# Designing a nanobody against the ankyrin repeat protein YGL242C

This site on YGL242C, an ankyrin repeat-containing protein from Hanseniaspora, posed a problem of mixed chemistry. Its helices and loops placed acidic side chains among aromatic rings, leucines and lysines, so a binder had to cover nonpolar surface without stranding charges away from water.

Target sequence: MSTEDSQGASFQEQLLSIPNLDNLSLFQTIEKEINDAEKFSSLINSSKNVQGLPFLYLLCYKAAWDTLNYILDSDTIMLNDEVLTDDINKDSCIHGLMKYCVEEDDVSFAKYILENLIECGFNVKIKNANNLTPLDYYLQKNGNKPDEVVDVLMSTEFKNDIDEGIEIDEFDE

Starting nanobody (VHH): QVQLVESGGALVQPGGSLRLSCAASGFTVSDYSMRWYRQAPGKEREWVAGMFTDGSRTSYEDSVKGRFTISRDDARNTVYLQMNSLKPEDTAVYYCNVHIGGNYWGQGTQVTVSS

A model of the two together, with the target as the first chain:
Amino acid sequence: MSTEDSQGASFQEQLLSIPNLDNLSLFQTIEKEINDAEKFSSLINSSKNVQGLPFLYLLCYKAAWDTLNYILDSDTIMLNDEVLTDDINKDSCIHGLMKYCVEEDDVSFAKYILENLIECGFNVKIKNANNLTPLDYYLQKNGNKPDEVVDVLMSTEFKNDIDEGIEIDEFDE
Amino acid sequence: QVQLVESGGALVQPGGSLRLSCAASGFTVSDYSMRWYRQAPGKEREWVAGMFTDGSRTSYEDSVKGRFTISRDDARNTVYLQMNSLKPEDTAVYYCNVHIGGNYWGQGTQVTVSS
């Protein structure tokens, strides 16, 4: 990335500074300066911090809803919700949202964000390196306590299994 | 340093209206997403409404959509929650919230909806 002023932070460095404080203004500035939805989408989907955490993961983990909602409402920005963390965990962005929910004890807002992600087609069944879906991860961290986030994840997984046409192998009788 | 002070809670009749205020200090309300939560006795605190930094985009929990409106006065550094068509189930302590690397809460203001 060599087309910005050589004195400033790269677009990737600027982008990765957004989730902690939910800086939508900076996000929109970068979008305007790149002025190319395909290149901007590629930057969004490929950017990871020094810990290997993708931009989308960080948005979910920080519950940076102002920026995330802007992206989800965009007709031109294309997200890849299957980009995983480059650490030993290999977590999806929804695992990141579950981590937010547990750490901040904020079930109702996490549920609200989760429902919006599901409506946009995010995959709730991605397994991390420990073979845990976001539901499995969340239940492990919250002591198997049922709540509205668990209800949403369980119902979504069931609906996705039906839509995928999962069949029982008749030879396993 | 970061402070949120809620006010405006009262006893109101069902169907009534009430406006809550949240005076902020130690930060500028237009720089961060501001939210309202509520907590009824014996229940978990629940998110009610949020205002994005651009001030024109807002979000609401389903049970309050169309009845509650979050708004902001940048000159007074204050966030509001206008509550209309109040129901007994809206009875709760209402908290203002900002998330600046962590969650900050006010002391809360009591809203009681009773006939």

Every structure and outcome here came from computational prediction and assessment of the interface, not from measurement. Numbering ran sequentially along each chain, without an antibody scheme.

In the starting model, binder R35 and Y37 engaged target D106, while binder F52, T53 and R57 gathered around target D66. Binder W47 lay against target S108, F109 and Y112, and binder E44 paired with target K145. In CDR3, binder H99 and N103 reached target Y100 and E104, respectively.

## Y32F

Y32F removed the hydroxyl from a CDR1 tyrosine that rested against target L21. With this change, the complex was predicted to be about as stable as before, and the starting design was retained. The phenylalanine only grazed target L21, which suggested that neither the hydroxyl nor close packing there contributed much.

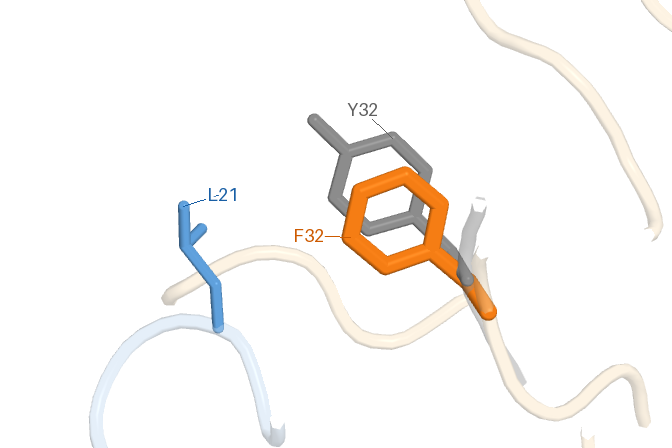
Binder Y32F beside target L21, with the old side chain gray, the new one orange and the target residue blue. Throughout, dashed lines are the polar contacts of just the one model drawn; a bond that most other predictions lack is treated as absent in the text.

## R35P

R35P replaced a CDR1 arginine that formed a salt bridge with target D106 and lay against target F109. The variant was predicted to bind far less tightly than the starting design. It could not be placed reliably on the target. Proline offered neither the charge nor the reach of arginine, and may also have distorted the backbone.

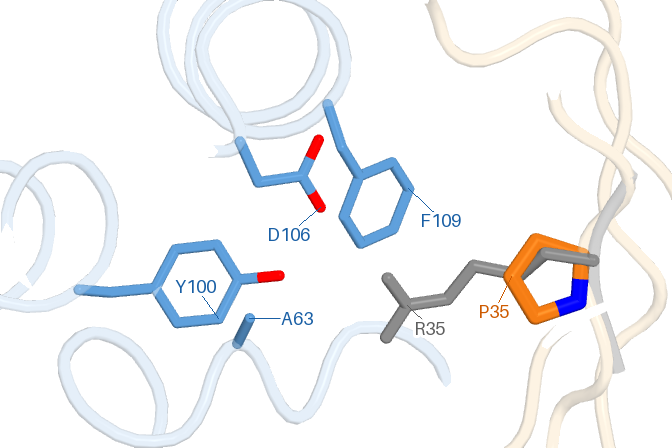
Binder R35P laid onto the earlier design's pose, with target A63, Y100, D106 and F109.

## N103H

N103H put histidine in place of a CDR3 asparagine that hydrogen-bonded to target E104. Applied to the starting design, the change favored predicted binding and was carried forward. The histidine made only light contact with target Y100, E104 and D106. A polar ring may have suited this aromatic and acidic patch, but the contacts did not clearly explain the gain.

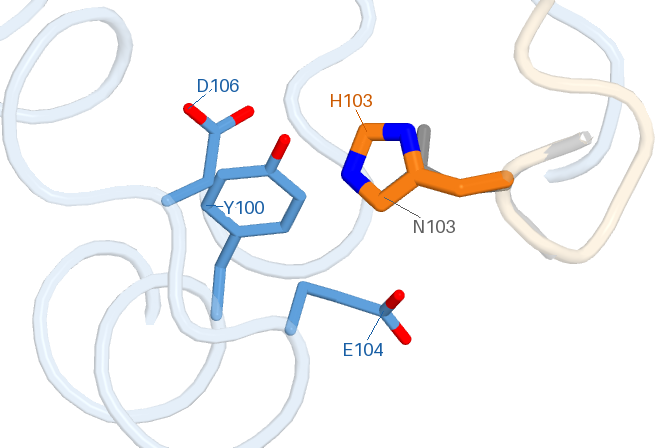
Binder N103H with target Y100, E104 and D106.

## I100V

I100V shortened a CDR3 isoleucine that lightly brushed target L21. Once the binder acquired it, the modelled complex was less stable than with the best design so far. Valine brushed the same leucine, so the contacts left the loss unexplained.

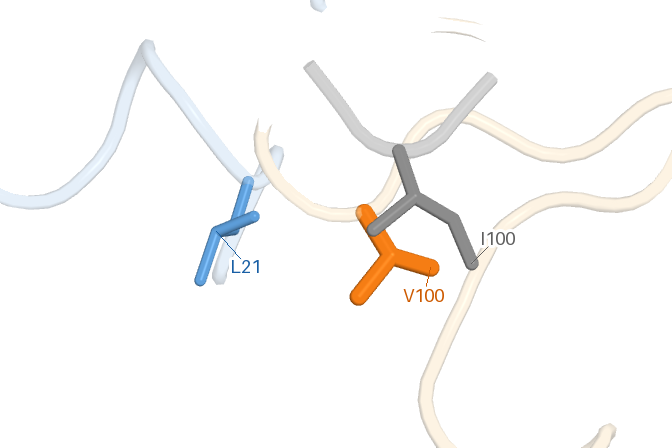
Binder I100V beside target L21.

## R35F/T53N

R35F/T53N replaced both the arginine that contacted target D106 and F109 and a CDR2 threonine that hydrogen-bonded to target D66 through backbone and side chain. This variant was expected to bind less tightly than the best design so far.

The pose shifted, with binder F35 against target F109 and Y112, and binder N53 scarcely reaching target L24 and D66. Binder Y32 gained packing and binder S33 gained hydrogen bonds with target D66. However, binder Y37 lost its hold on target D106, and binder E44 lost its salt bridge to target K145. The new contacts apparently did not repay the lost polar ones, though neither change could be blamed alone.

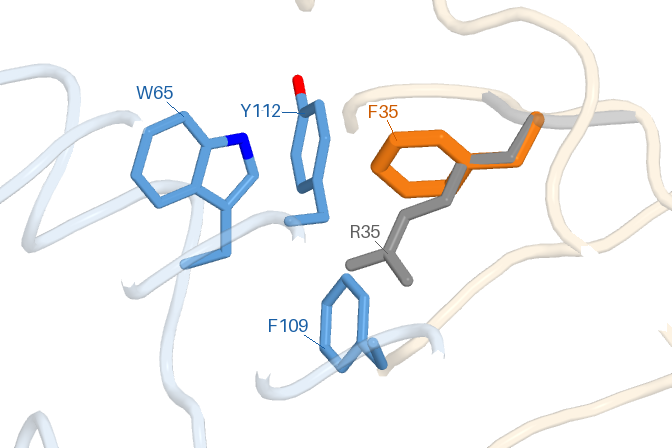
Binder R35F with target W65, F109 and Y112, the old binder laid onto the new pose.

## F52L/T53D

F52L/T53D altered neighbors in CDR2, where the phenylalanine lay across target W65, D66 and N69 and the threonine hydrogen-bonded to target D66. Made in the best design so far, the pair strongly disfavored computed binding. No dependable pose emerged. Aspartate may have been repelled by target D66, and leucine may have covered the helix less well than a flat ring, but these effects were not separated.

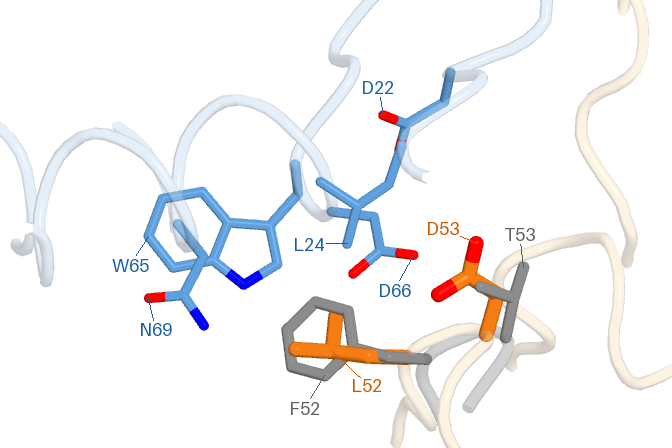
Binder F52L/T53D with target D22, L24, W65, D66 and N69.

## F52N/G101H

F52N/G101H exchanged the same phenylalanine for a small amide and added a ring to a CDR3 glycine that skimmed target N20 and L21. With both changes, the complex was predicted to be far less stable than with the best design so far. Its geometry was uncertain. Lost aromatic packing on target W65 was a plausible cause, as was crowding or strain in CDR3.

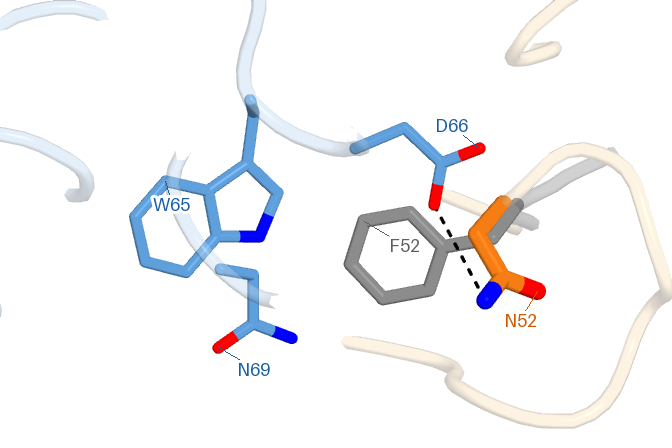
Binder F52N with target W65, D66 and N69.

## R57G

R57G removed a CDR2 side chain that made a salt bridge with target D66 and a hydrogen bond to target N69. The variant's predicted binding was far weaker than that of the best design so far. Glycine kept no consistent contact with the target. The missing polar interactions probably accounted for the loss, perhaps along with a more flexible loop.

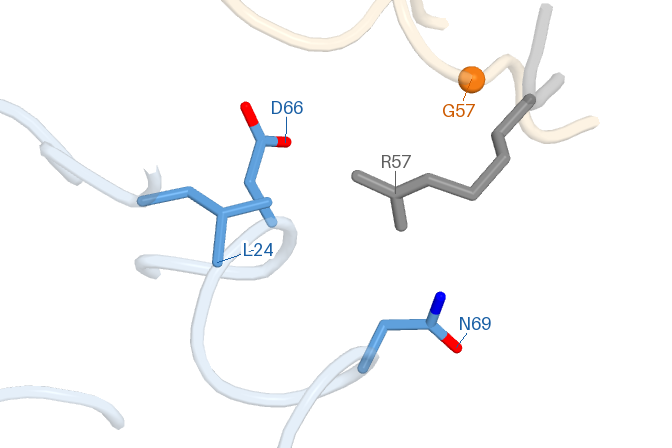
Binder R57G with target L24, D66 and N69.

## H99K

H99K replaced a CDR3 histidine that, in the best design so far, only grazed target K62, Y100 and E104. Applied to that design, it favored modelled binding and was kept alongside N103H. The lysine hydrogen-bonded to the backbone of target K62. Its long, flexible chain probably let the amine reach a carbonyl oxygen that histidine could not, turning loose contact into a defined bond.

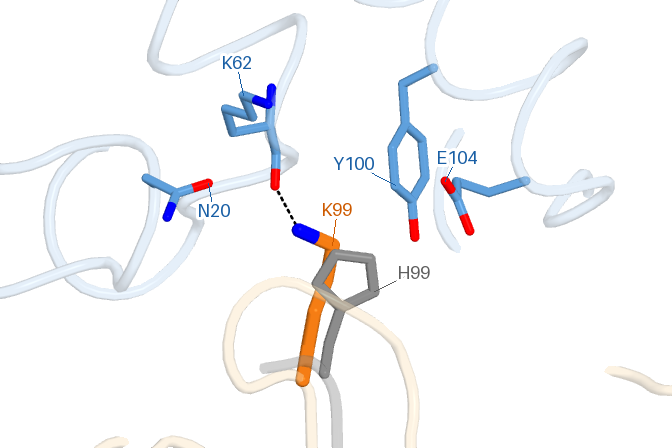
Binder H99K with target N20, K62, Y100 and E104.

## G55A/G102E

G55A/G102E replaced glycines in CDR2 and CDR3, neither of which had lasting contact with the target. With this pair added, the complex was computed to be more stable, and the variant became the best design so far. Neither new residue held a contact either, so the interface offered no direct explanation. Replacing glycine can restrain a loop and lower the cost of ordering it, and either change might have acted that way.

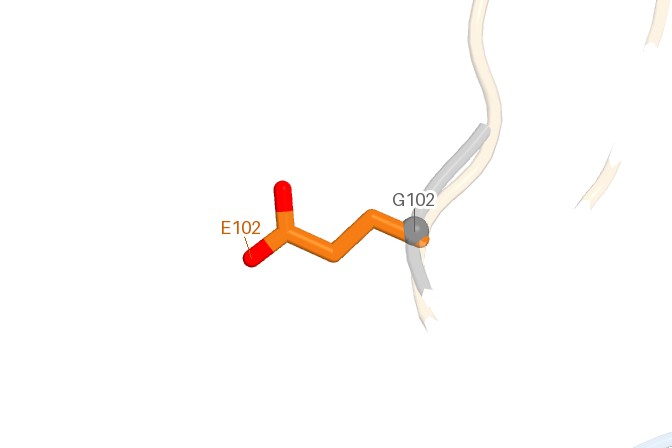
Binder G102E, with no target residue close enough to be drawn.

## I100P

I100P introduced proline at the CDR3 isoleucine that sat at the edge of target L21. The variant was predicted to bind less tightly than the best design so far. Proline kept the same faint contact. Since valine had behaved similarly, isoleucine may have mattered more for the shape of the loop than for touching the target.

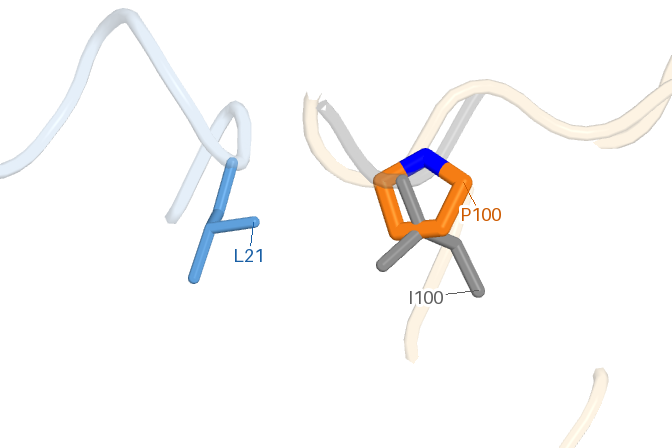
Binder I100P beside target L21.

## R57L

R57L put a nonpolar side chain in place of the CDR2 arginine, which at this stage hydrogen-bonded to target N69. In the best design so far, the change heavily disfavored predicted binding. The model gave no trustworthy pose. Together with the glycine variant, this suggested that the position needed arginine's long, polar reach and that bulk was no substitute.

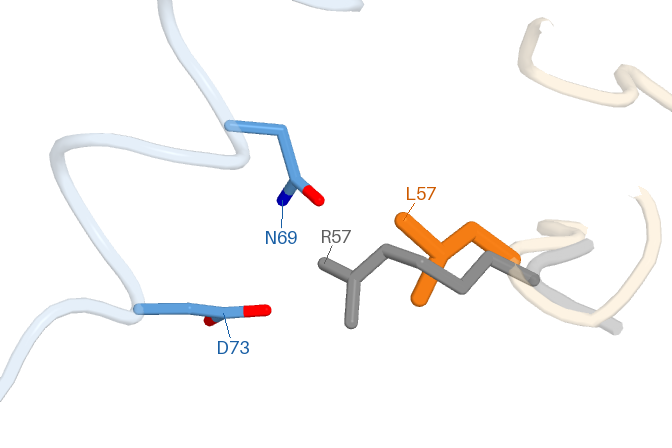
Binder R57L laid onto the earlier design's pose, with target N69 and D73.

## T53Y/I100L

T53Y/I100L enlarged the threonine that packed against and hydrogen-bonded to target D66, and moved the branch point of the isoleucine near target L21. Given these changes, the complex was expected to be much less stable than with the best design so far. No reliable placement was found. Tyrosine was probably too large to reproduce threonine's close bonding, although I100L could also have contributed.

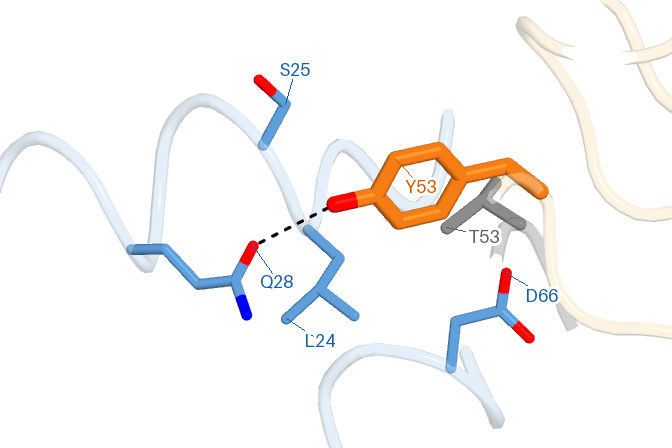
Binder T53Y with target L24, S25, Q28 and D66.

## R35W

R35W substituted a large aromatic for the arginine that paired with target D106 and leaned on target F109. This variant was modelled as binding far less tightly than the best design so far, and its pose was unresolved. Proline, phenylalanine and tryptophan all lacked the positive charge, making the lost salt bridge a likely common factor. The indole may have added crowding.

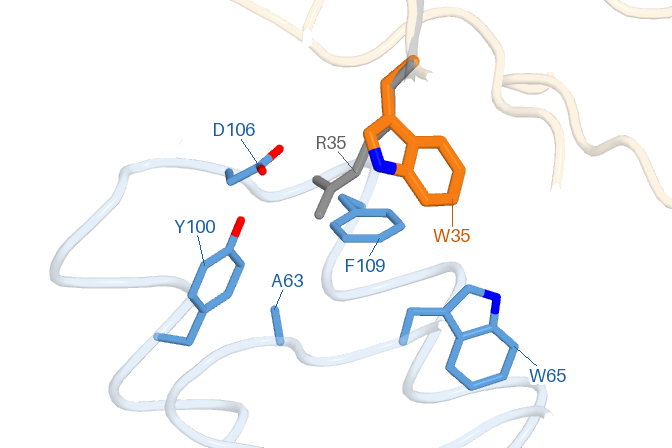
Binder R35W with target A63, W65, Y100, D106 and F109.

## Y32M/T53R

Y32M/T53R replaced the tyrosine that by now only brushed target L21 and the threonine bonded to target D66. Applied to the best design so far, the pair sharply disfavored predicted binding.

Methionine still brushed target L21. The arginine kept the backbone hydrogen bond to target D66 and formed a salt bridge with it, while also hydrogen-bonding to the backbone of target L21 and D22 and resting on target N23. These attractive-looking contacts did not explain the result. Confining and desolvating a long, charged side chain may have cost more than it returned, but Y32M was not tested alone.

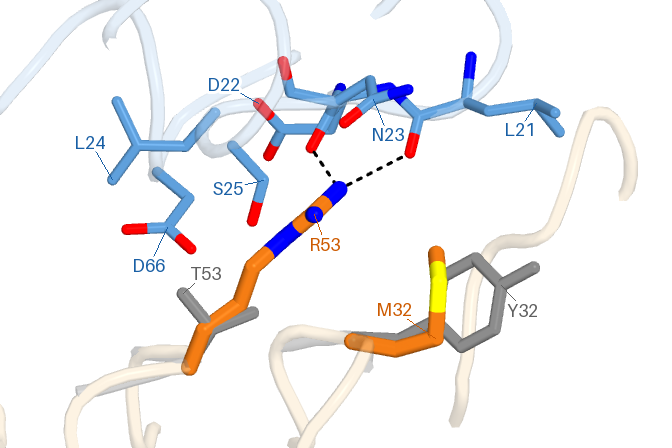
Binder Y32M/T53R with target L21, D22, N23, L24, S25 and D66.

## K99R

K99R exchanged the CDR3 lysine, which hydrogen-bonded to the backbone of target K62, for another basic residue. With arginine there, the complex was predicted to be less stable than with the best design so far. Arginine preserved that bond, lay against target Y100 and formed a salt bridge with target E104, but its charge also came close to that of target K62. The repulsion may have outweighed the added contacts.

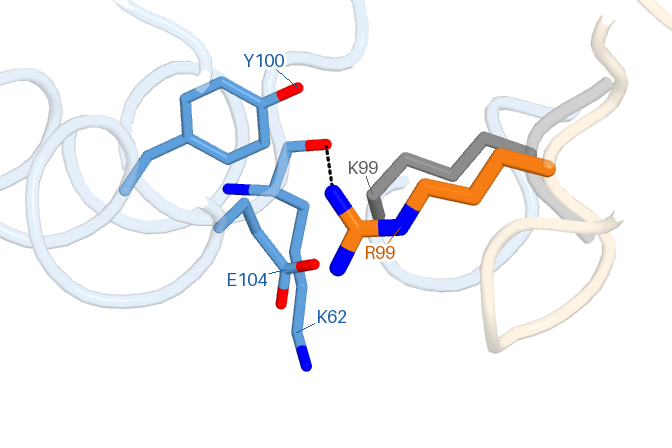
Binder K99R with target K62, Y100 and E104.

## S33R

S33R lengthened a CDR1 serine that made glancing contact with target D22 and D66. The variant's computed binding was far weaker than that of the best design so far. It had no credible pose. Although the nearby acids offered complementary charge, there was probably too little room for arginine.

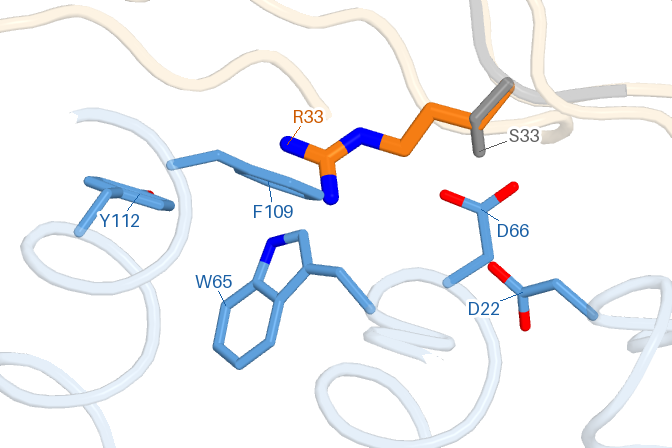
Binder S33R with target D22, W65, D66, F109 and Y112.

## G55A/H99K/G102E/N103H in combination

The best design overall carried G55A/H99K/G102E/N103H and was predicted to bind far better than the starting nanobody.

Final sequence: QVQLVESGGALVQPGGSLRLSCAASGFTVSDYSMRWYRQAPGKEREWVAGMFTDASRTSYEDSVKGRFTISRDDARNTVYLQMNSLKPEDTAVYYCNVKIGEHYWGQGTQVTVSS

Its interface was modelled with confidence. Binder H103 now hydrogen-bonded to target Y100 and packed against target E104, and binder R45 hydrogen-bonded to the backbone of target D105. Binder E44 kept its salt bridge to target K145, although it sat near the like charge of target D105.

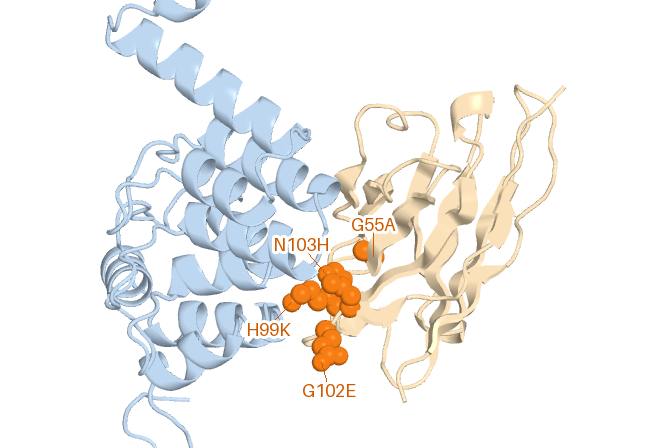
The whole final complex, with the target pale blue, the binder pale orange and the side chains that differed from the start as orange spheres.

## What the predictions favored

The predictions favored keeping the binder's polar anchors: arginine at 35 for target D106, a small hydrogen-bonding threonine at 53 for target D66, and arginine at 57 for target N69. They also favored aromatic F52 on the binder against target W65, though positions 52 and 53 were changed only in pairs of changes. Binder Y37, E44, R45, W47 and S59 supplied further contacts but were never varied.

The gains came at more lightly engaged binder positions. Lysine at 99 suited the backbone of target K62, histidine at 103 suited target Y100 and E104, and alanine at 55 with glutamate at 102 helped as a pair without steady target contact.

The models argued against uncharged replacements at binder positions 35 and 57, bulky or charged residues at 53, arginine at 33 or 99, and replacing isoleucine at 100. Despite the site's acids, a new salt bridge did not ensure better predicted binding, and side-chain size and neighboring charges appeared to matter as well.